# Fitting a nanobody to the charged helices of DarP

How do you grip a helical surface crowded with charged side chains that are comfortable in water? A binder has to replace the hydrogen bonds it displaces while finding enough nonpolar surface to pack against. That is the problem at this site on the dual-action ribosomal maturation protein DarP from Piscirickettsiaceae. All structures and outcomes here are computed predictions, and real binding may differ.

Target sequence: MNQEEARAAELISKTQIKREADDLVALGKRIADLSQDQFDGMPLTDDLRQAIVVARKLSKGGAIKRQFKYIGKLLRSTDVEGINQAIERQLDKDRAATARLHMIEQWRDKLVEQGDAALSEFLVNYPQADRQHIRQLQRKANQELEKQKPPAAARKIFQYIKELSVND

Starting nanobody: QWQLVESGGGLVQAGGSLRLSCTASGFIDSMYYMGWYRQTAGNEREWVALIYKYMTTRYADSVKGRFTISRDNAKNTVYLQMNSLKPEDTAVYYCTAKKLGYGRNSVEYWGQGTPVTVSS

Predicted structure:
């Protein structure tokens, strides 16, 4: 290998090392931005977990920057692939949870608007549901809409369907 | 930012017709209902017609058979066809939309109103 090739390889290596370090700092920041429940479920070593807990409490830019640089260093000796897979599982759970909430919203709106027809359709999908309970809520929700009151009964329908969905 | 703009109001003789339009600045597909209220001087707003997310319609007794509400989600627009107008239909007509959401965040939108005058 001549000197020109050795110099080019050194520059490429230094650039790649810096990019990998920046990627690990970005991963550390992403872990720190998780909710507490998501963070508690991450497969972190004790040292890494404590370092991120410290970072989450800092408010000054210089101290934050230094702490995430240290977190990046700790990540070099960590199972980063396992961490990335745990983050991907959390993202998949978040997407599924959002889709479920939208489905529950659609059932609530349909139940309030379409009365007995929607209730009959709903009970095919949720045979464990209490027909008379939902009927009472449907009547109250329509009264609230007619009188322009806050939608308390509609919220109760939403919560009830949410509870039915969790038991599956 | 999400807004409603009414149009189509004006002066018309008794027995005549008007068509009101209400165009939203964004998608209306998620709105639980859209519709029309009206207000005469010194009175509270009263509902006129509502059209729901799945196209169910409701009308005040005073306008049944004379007014027709329709909803075009592709154009983000709700229409009120008012036929056989009477002097007592004279009011400012307001477009409204309501979204229930899934928490405490129900939202209600109002337009600025379009005046309708029915002369005898």
């Amino acid at each position: 290998m001549n000197q020109e090739e050795a110099r080019a390889a050194e520059l490429i290596s230094k650039t790649q090392i810096k990019r990998e370090a920046d990627d690990l700092v970005a991963l550390g920041k992403r872990i720190a931005d998780l909710s507490q429940d998501q963070f508690d479920g991450m497969p972190l070593t004790d040292d890494l977990r404590q370092a991120i807990v410290v970072a989450r409490k800092l408010s000054k830019g210089g101290a934050i920057k230094r702490q995430f640089k240290y977190i990046g260093k700790l990540l070099r000796s960590t199972d980063v692939e396992g961490i990335n897979q745990a983050i991907e599982r959390q993202l998949d759970k978040d997407r599924a949870a959002t889709a479920r909430l939208h489905m529950i919203e659609q059932w609530r709106d349909k139940l309030v608007e379409q009365g007995d027809a929607a209730l009959s359709e709903f009970l095919v999908n949720y045979p464990q549901a209490d027909r008379q309970h939902i009927r009472q809520l449907q009547r109250k929700a329509n009264q609230e809409l007619e009188k322009q009151k806050p939608p308390a009964a509609a919220r109760k329908i939403f919560q009830y369907i949410k509870e039915l969905s969790v038991n599956d | 930012q999400w807004q409603l703009v009414e149009s189509g109001g004006g002066l018309v003789q008794a027995g005549g017709s008007l068509r009101l339009s209400c165009t939203a600045s964004g998608f209306i597909d998620s709105m639980y209902y859209m519709g029309w209220y009206r207000q005469t001087a010194g009175n509270e707003r009263e509902w006129v017609a509502l059209i729901y997310k799945y196209m169910t319609t409701r009308y005040a007794d005073s306008v049944k058979g004379r007014f027709t509400i329709s909803r075009d989600n592709a154009k983000n627009t709700v229409y009120l066809q008012m036929n056989s107008l009477k002097p007592e239909d004279t009011a400012v007509y307001y477009c409204t939309a309501k979204k229930l959401g899934y928490g405490r965040n129900s939202v209600e939108y109002w337009g600025q109103g379009t005046p309708v005058t029915v002369s005898s």

Numbering runs sequentially along each chain, without an antibody numbering scheme. Every change is in the nanobody, whose binding loops are CDR1, CDR2 and CDR3. The starting design is the current lead until a mutant beats it.

## 1. Tyrosine 54 to valine

The binder bearing tyrosine 54 to valine is predicted to underperform the current lead. In CDR2, Tyr54 lies against target Asp109, Lys110 and Glu113, with a backbone hydrogen bond to Glu113. The mutant cannot be placed reliably, but valine is probably too short to cover that stretch.

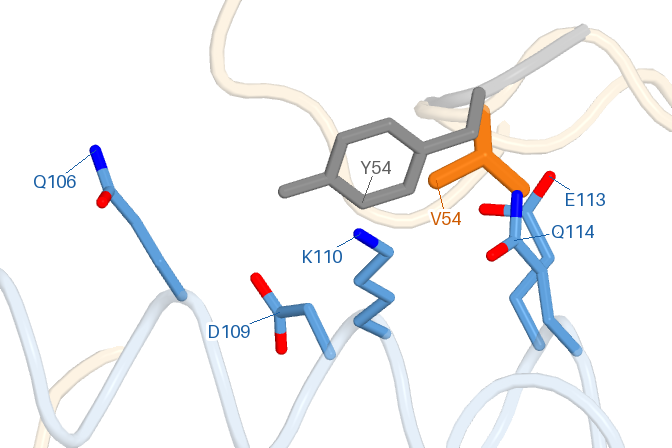
Tyrosine 54 to valine, overlaid on the earlier pose, with the old side chain gray, the new one orange and target residues including Asp109, Lys110 and Glu113 blue. The close-ups each come from a single predicted structure, whose polar contacts are dashed; some don't hold up in repeat predictions, and the text doesn't count them.

## 2. Arginine 58 to asparagine, tyrosine 102 to leucine, arginine 104 to aspartate

This triple mutant is expected to lose affinity. In the current lead, Arg58 hydrogen-bonds to target Asn142 and forms a salt bridge with target Glu146, Tyr102 rests on target Leu101 and Phe158, and Arg104 makes a backbone hydrogen bond to target Arg155. No dependable pose emerges, and no single change can be blamed.

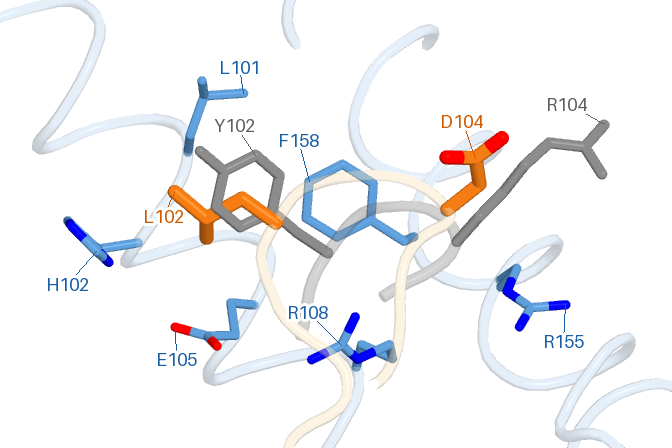
Tyrosine 102 to leucine and arginine 104 to aspartate, with target Leu101, Arg155 and Phe158.

## 3. Tyrosine 33 to arginine, arginine 104 to leucine

Once these two changes are introduced, the modelled interaction weakens. Tyr33 in CDR1 normally touches target Leu145, while Arg104 in CDR3 meets target Arg155. The new geometry is uncertain, though a charge beside the nonpolar leucine is a plausible cost.

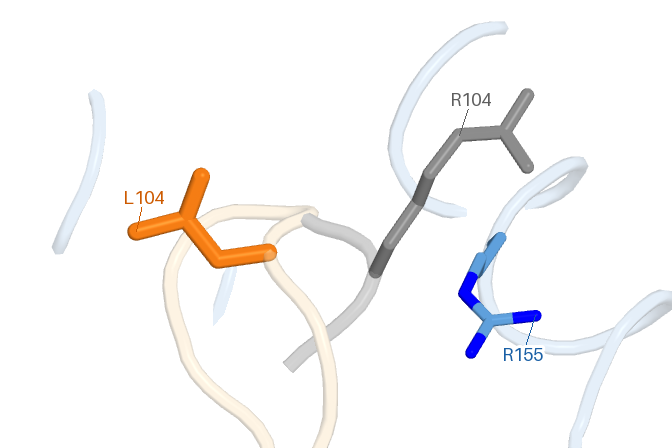
Arginine 104 to leucine, with target Arg155.

## 4. Tyrosine 52 to phenylalanine

Benchmarked against the current lead, tyrosine 52 to phenylalanine ranks higher for predicted binding. This CDR2 ring keeps its contact with target Glu113 and adds target Leu145, which binder Arg58 now touches too. Dropping the hydroxyl probably makes the ring a better neighbour for leucine. The change is carried forward.

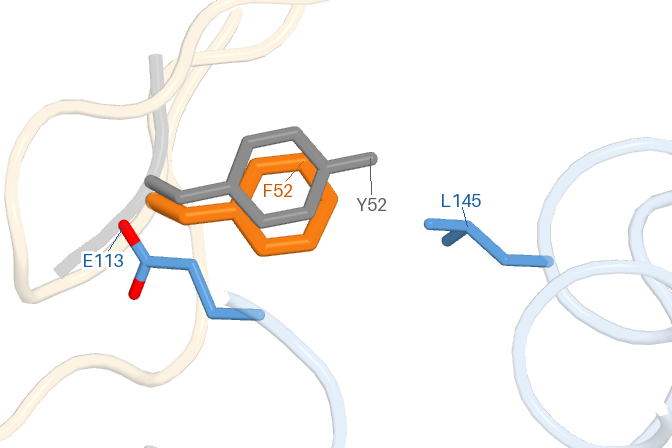
Tyrosine 52 to phenylalanine, with target Glu113 and Leu145.

## 5. Leucine 100 to valine, glycine 101 to tyrosine

When both changes are applied, predicted binding weakens sharply. In CDR3, Leu100 nestles against target Arg108 and Pro151, and Gly101 makes a backbone hydrogen bond to that arginine. With no trustworthy pose, I can only infer that valine lacks reach, or that tyrosine disturbs a loop shape that glycine allows.

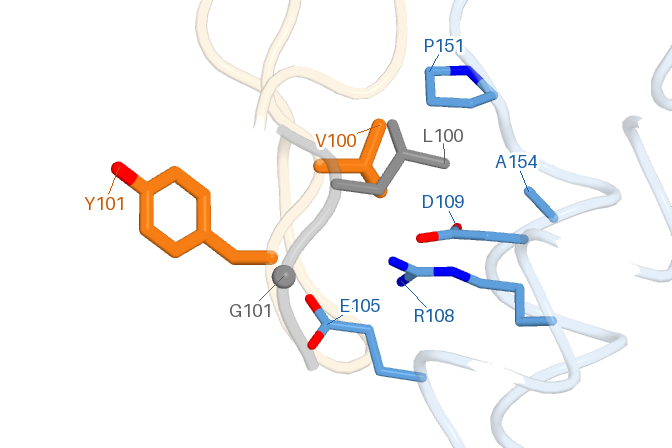
Leucine 100 to valine and glycine 101 to tyrosine, with target Arg108 and Pro151.

## 6. Tyrosine 54 to arginine

The binder bearing tyrosine 54 to arginine is predicted to fall far short of the current lead. The ring it gives up covers target Lys110 and Glu113, and the mutant's placement is unresolved. Arginine could in principle pair with the glutamate, but it may repel the lysine and pack less well than a ring.

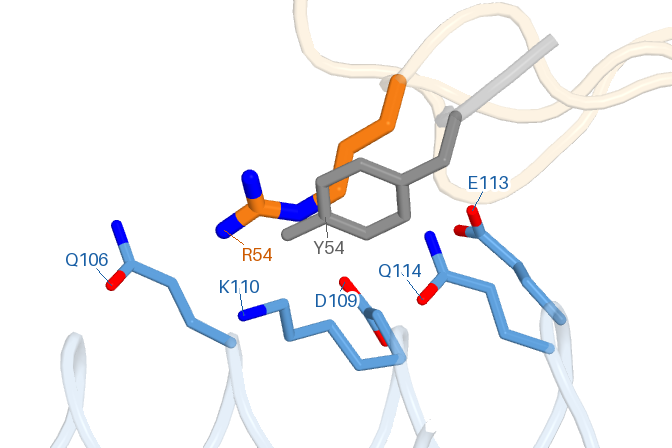
Tyrosine 54 to arginine, with target Asp109, Lys110 and Glu113.

## 7. Tyrosine 102 to serine

The tyrosine 102 to serine mutant is expected to keep roughly the current lead's affinity. Tyrosine spreads across target Leu101, His102, Glu105 and Phe158. Serine touches only the last two but adds backbone and side-chain hydrogen bonds to the glutamate, which may offset the lost packing. The current lead keeps Tyr102.

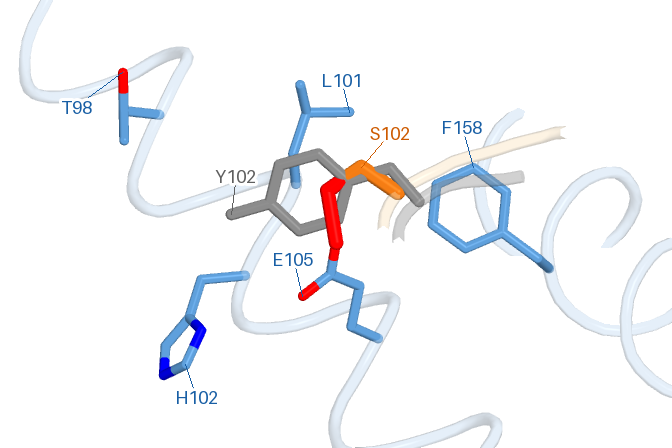
Tyrosine 102 to serine, with target Leu101, His102, Glu105 and Phe158.

## 8. Tyrosine 33 to aspartate, phenylalanine 52 to tyrosine, glycine 101 to lysine

Once these three changes are introduced, the modelled interaction weakens greatly. Binder Tyr33 and Phe52 both contact target Leu145 in the current lead, and Gly101 hydrogen-bonds to target Arg108. Restoring Tyr52 reverses an earlier gain, and either new charge could add to the cost, but there is no reliable pose to show how.

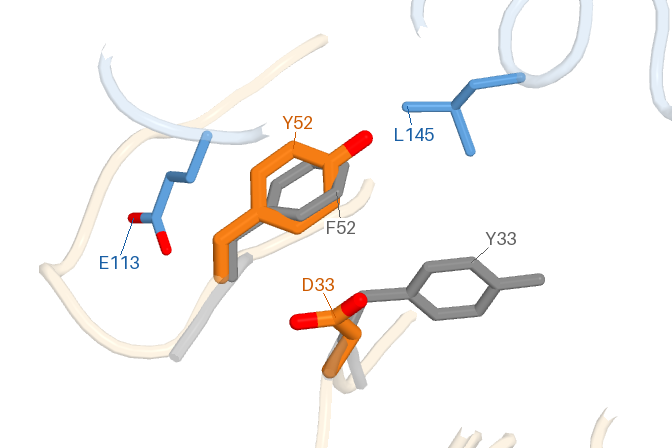
Phenylalanine 52 to tyrosine and tyrosine 33 to aspartate, overlaid on the earlier pose, with target Glu113 and Leu145.

## 9. Leucine 100 to glutamine

Benchmarked against the current lead, leucine 100 to glutamine ranks far lower for predicted binding. This isolates the side chain that sits on target Arg108 and Pro151. Although the new contacts are unknown, a polar amide probably suits the proline ring and arginine's hydrocarbon stem less well than leucine does.

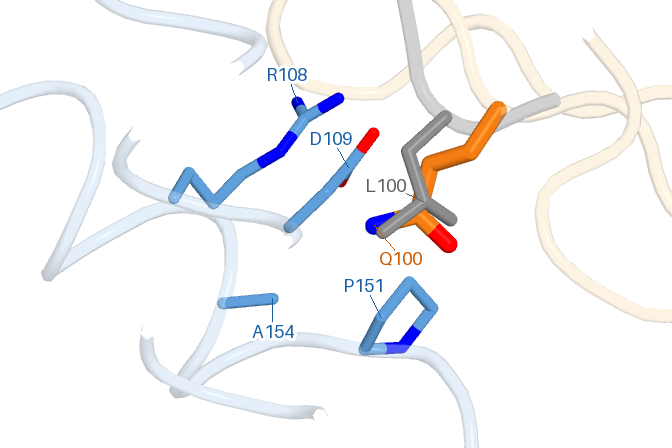
Leucine 100 to glutamine, with target Arg108, Pro151 and Ala154.

## 10. Tyrosine 32 to lysine, threonine 56 to lysine

With both lysines in place, binding is expected to weaken severely. Tyr32 ordinarily lies on target Asp109 and Val112, while Thr56 holds target Glu113 through packing plus backbone and side-chain hydrogen bonds. The mutant finds no convincing arrangement, suggesting that opposite charge alone cannot replace a close fit.

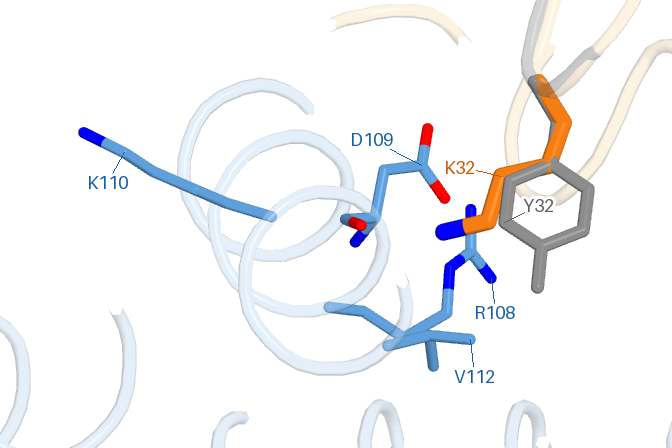
Tyrosine 32 to lysine, overlaid on the earlier pose, with target Asp109 and Val112.

## 11. Tyrosine 54 to phenylalanine, methionine 55 to glycine

The binder bearing this pair is predicted to outperform the current lead. Phe54 covers target Asp109 as well as Lys110 and Glu113, both changed positions keep their backbone hydrogen bonds to that glutamate, and binder Lys53 gains a hydrogen bond to target Gln106. The ring may seat better, or glycine may relax the loop. Both changes are carried forward.

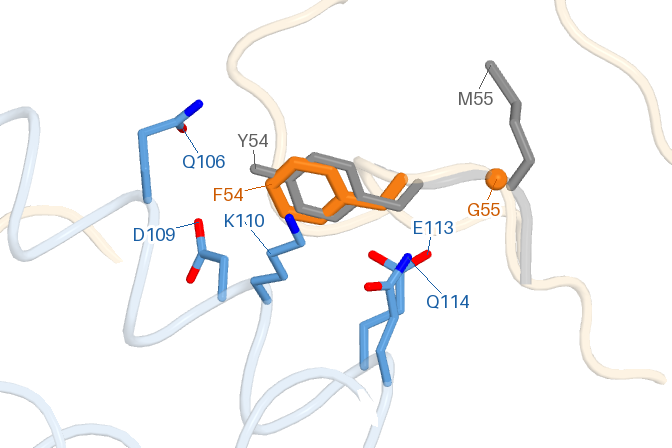
Tyrosine 54 to phenylalanine and methionine 55 to glycine, with target Gln106, Asp109, Lys110 and Glu113.

## 12. Tyrosine 32 to leucine, threonine 57 to leucine, arginine 104 to glycine

This mutant is expected to gain affinity. Leu32 stays on target Asp109 and trades target Val112 for Leu145. Position 57 has no consistent contact before or after, and Gly104 only grazes target Pro151 and Arg155, whereas Arg104 leans on the latter.

Elsewhere, binder Lys98 takes over from Tyr33 and Phe52 against target Leu145. Framework Tyr37 gains a hydrogen bond to target Gln148, and Leu100 a backbone one to target Arg108. Credit cannot be divided among the three changes, and all enter the current lead.

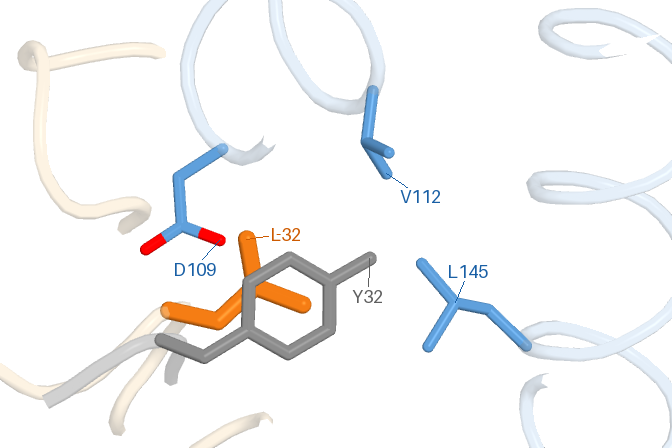
Tyrosine 32 to leucine, with target Asp109, Val112 and Leu145.

## 13. Glycine 104 to leucine

Once glycine 104 to leucine is introduced, the modelled interaction persists at about the same strength. Leucine settles against target Arg155 and binder Tyr37 against target Gln148, but binder Leu100 loses its backbone hydrogen bond to target Arg108. These effects may cancel, and Gly104 stays.

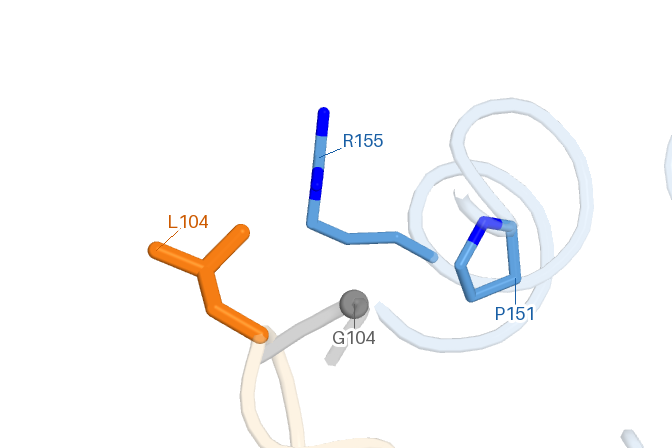
Glycine 104 to leucine, with target Pro151 and Arg155.

## 14. Leucine 32 to threonine, phenylalanine 52 to glycine

Benchmarked against the current lead, this double mutant ranks lower for predicted binding. Thr32 keeps target Asp109 but loses Leu145, and Gly52 hardly reaches target Glu113. Binder Tyr33 replaces Lys98 on target Leu145, while binder Tyr37 shifts its hydrogen bond to that leucine's backbone and instead rests against target Gln148. The rearrangement apparently cannot make up for the smaller side chains.

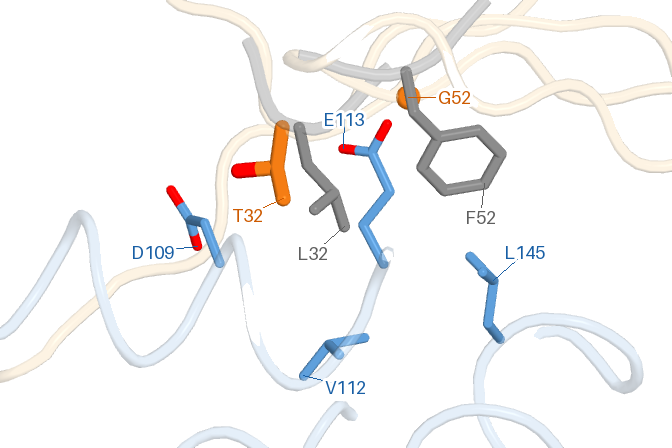
Leucine 32 to threonine and phenylalanine 52 to glycine, with target Asp109, Glu113 and Leu145.

## 15. Lysine 53 to tyrosine, leucine 100 to phenylalanine, asparagine 105 to isoleucine

When these three changes are applied, predicted binding weakens drastically. Lys53 supplies a salt bridge to target Asp109 and a hydrogen bond to target Gln106, Leu100 fits against target Arg108 and Pro151, and Asn105 merely brushes that proline. Losing the salt bridge or crowding position 100 could be responsible, but the pose is too uncertain to say.

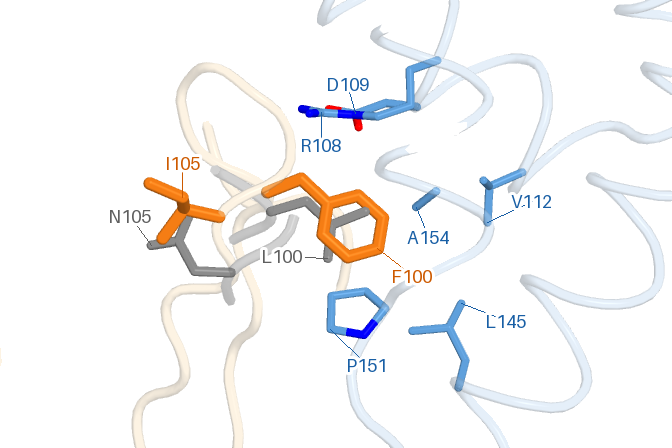
Leucine 100 to phenylalanine and asparagine 105 to isoleucine, with target Arg108, Leu145 and Pro151.

## 16. Phenylalanine 54 to asparagine, leucine 100 to tyrosine

The binder bearing these two changes is predicted to underperform the current lead by a wide margin. Asparagine removes the ring over target Asp109, Lys110 and Glu113, while tyrosine brings bulk and a hydroxyl to the position facing target Arg108 and Pro151. No clear pose results, and since both positions are sensitive alone, either could be the cause.

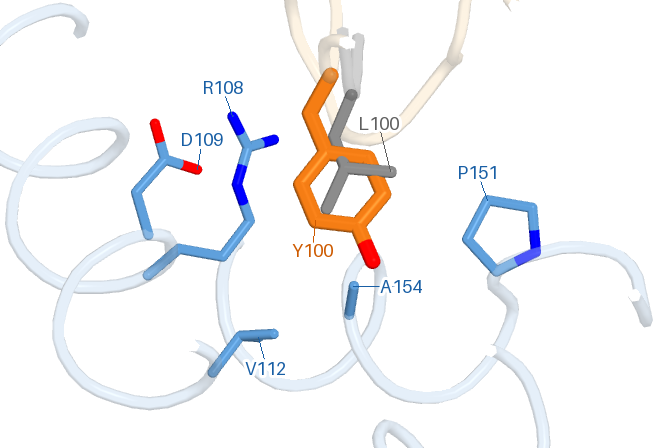
Leucine 100 to tyrosine, with target Arg108, Val112 and Pro151.

## What this target wants from a binder

The overall best is mutant 12: QWQLVESGGGLVQAGGSLRLSCTASGFIDSMLYMGWYRQTAGNEREWVALIFKFGTLRYADSVKGRFTISRDNAKNTVYLQMNSLKPEDTAVYYCTAKKLGYGGNSVEYWGQGTPVTVSS

It differs from the start by Leu32, Phe52, Phe54, Gly55, Leu57 and Gly104. It ranks far above the start for predicted binding, and its interface is modelled with moderate confidence.

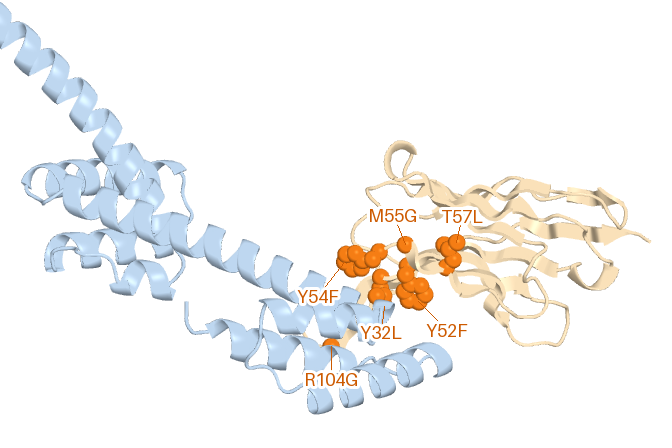
The whole final complex, with the target pale blue, the binder pale orange and side chains that differ from the start as orange spheres.

The predictions favor a CDR2 that combines aromatic packing with well-placed polar groups. That means phenylalanines at 52 and 54, Lys53 paired with target Asp109, and Thr56 joining the loop's backbone in hydrogen bonds to target Glu113. In CDR3, they favor Leu100 against target Arg108 and Pro151, followed by Gly101. Leucine at 32 appears to suit the surface between target Asp109 and Leu145. The evidence is cleanest for binder positions 52, 54 and 100, since the others here change only in combination.

There is more freedom at binder position 102, where tyrosine and serine fare alike, and at 104, where glycine and leucine do. The predictions argue against removing the ring at 54 or making 100 polar. Less directly, they discourage resizing 100 or adding charges at 32, 33, 56 or 101. Charged as this site is, the favored designs meet it largely with fitted nonpolar side chains and backbone hydrogen bonds.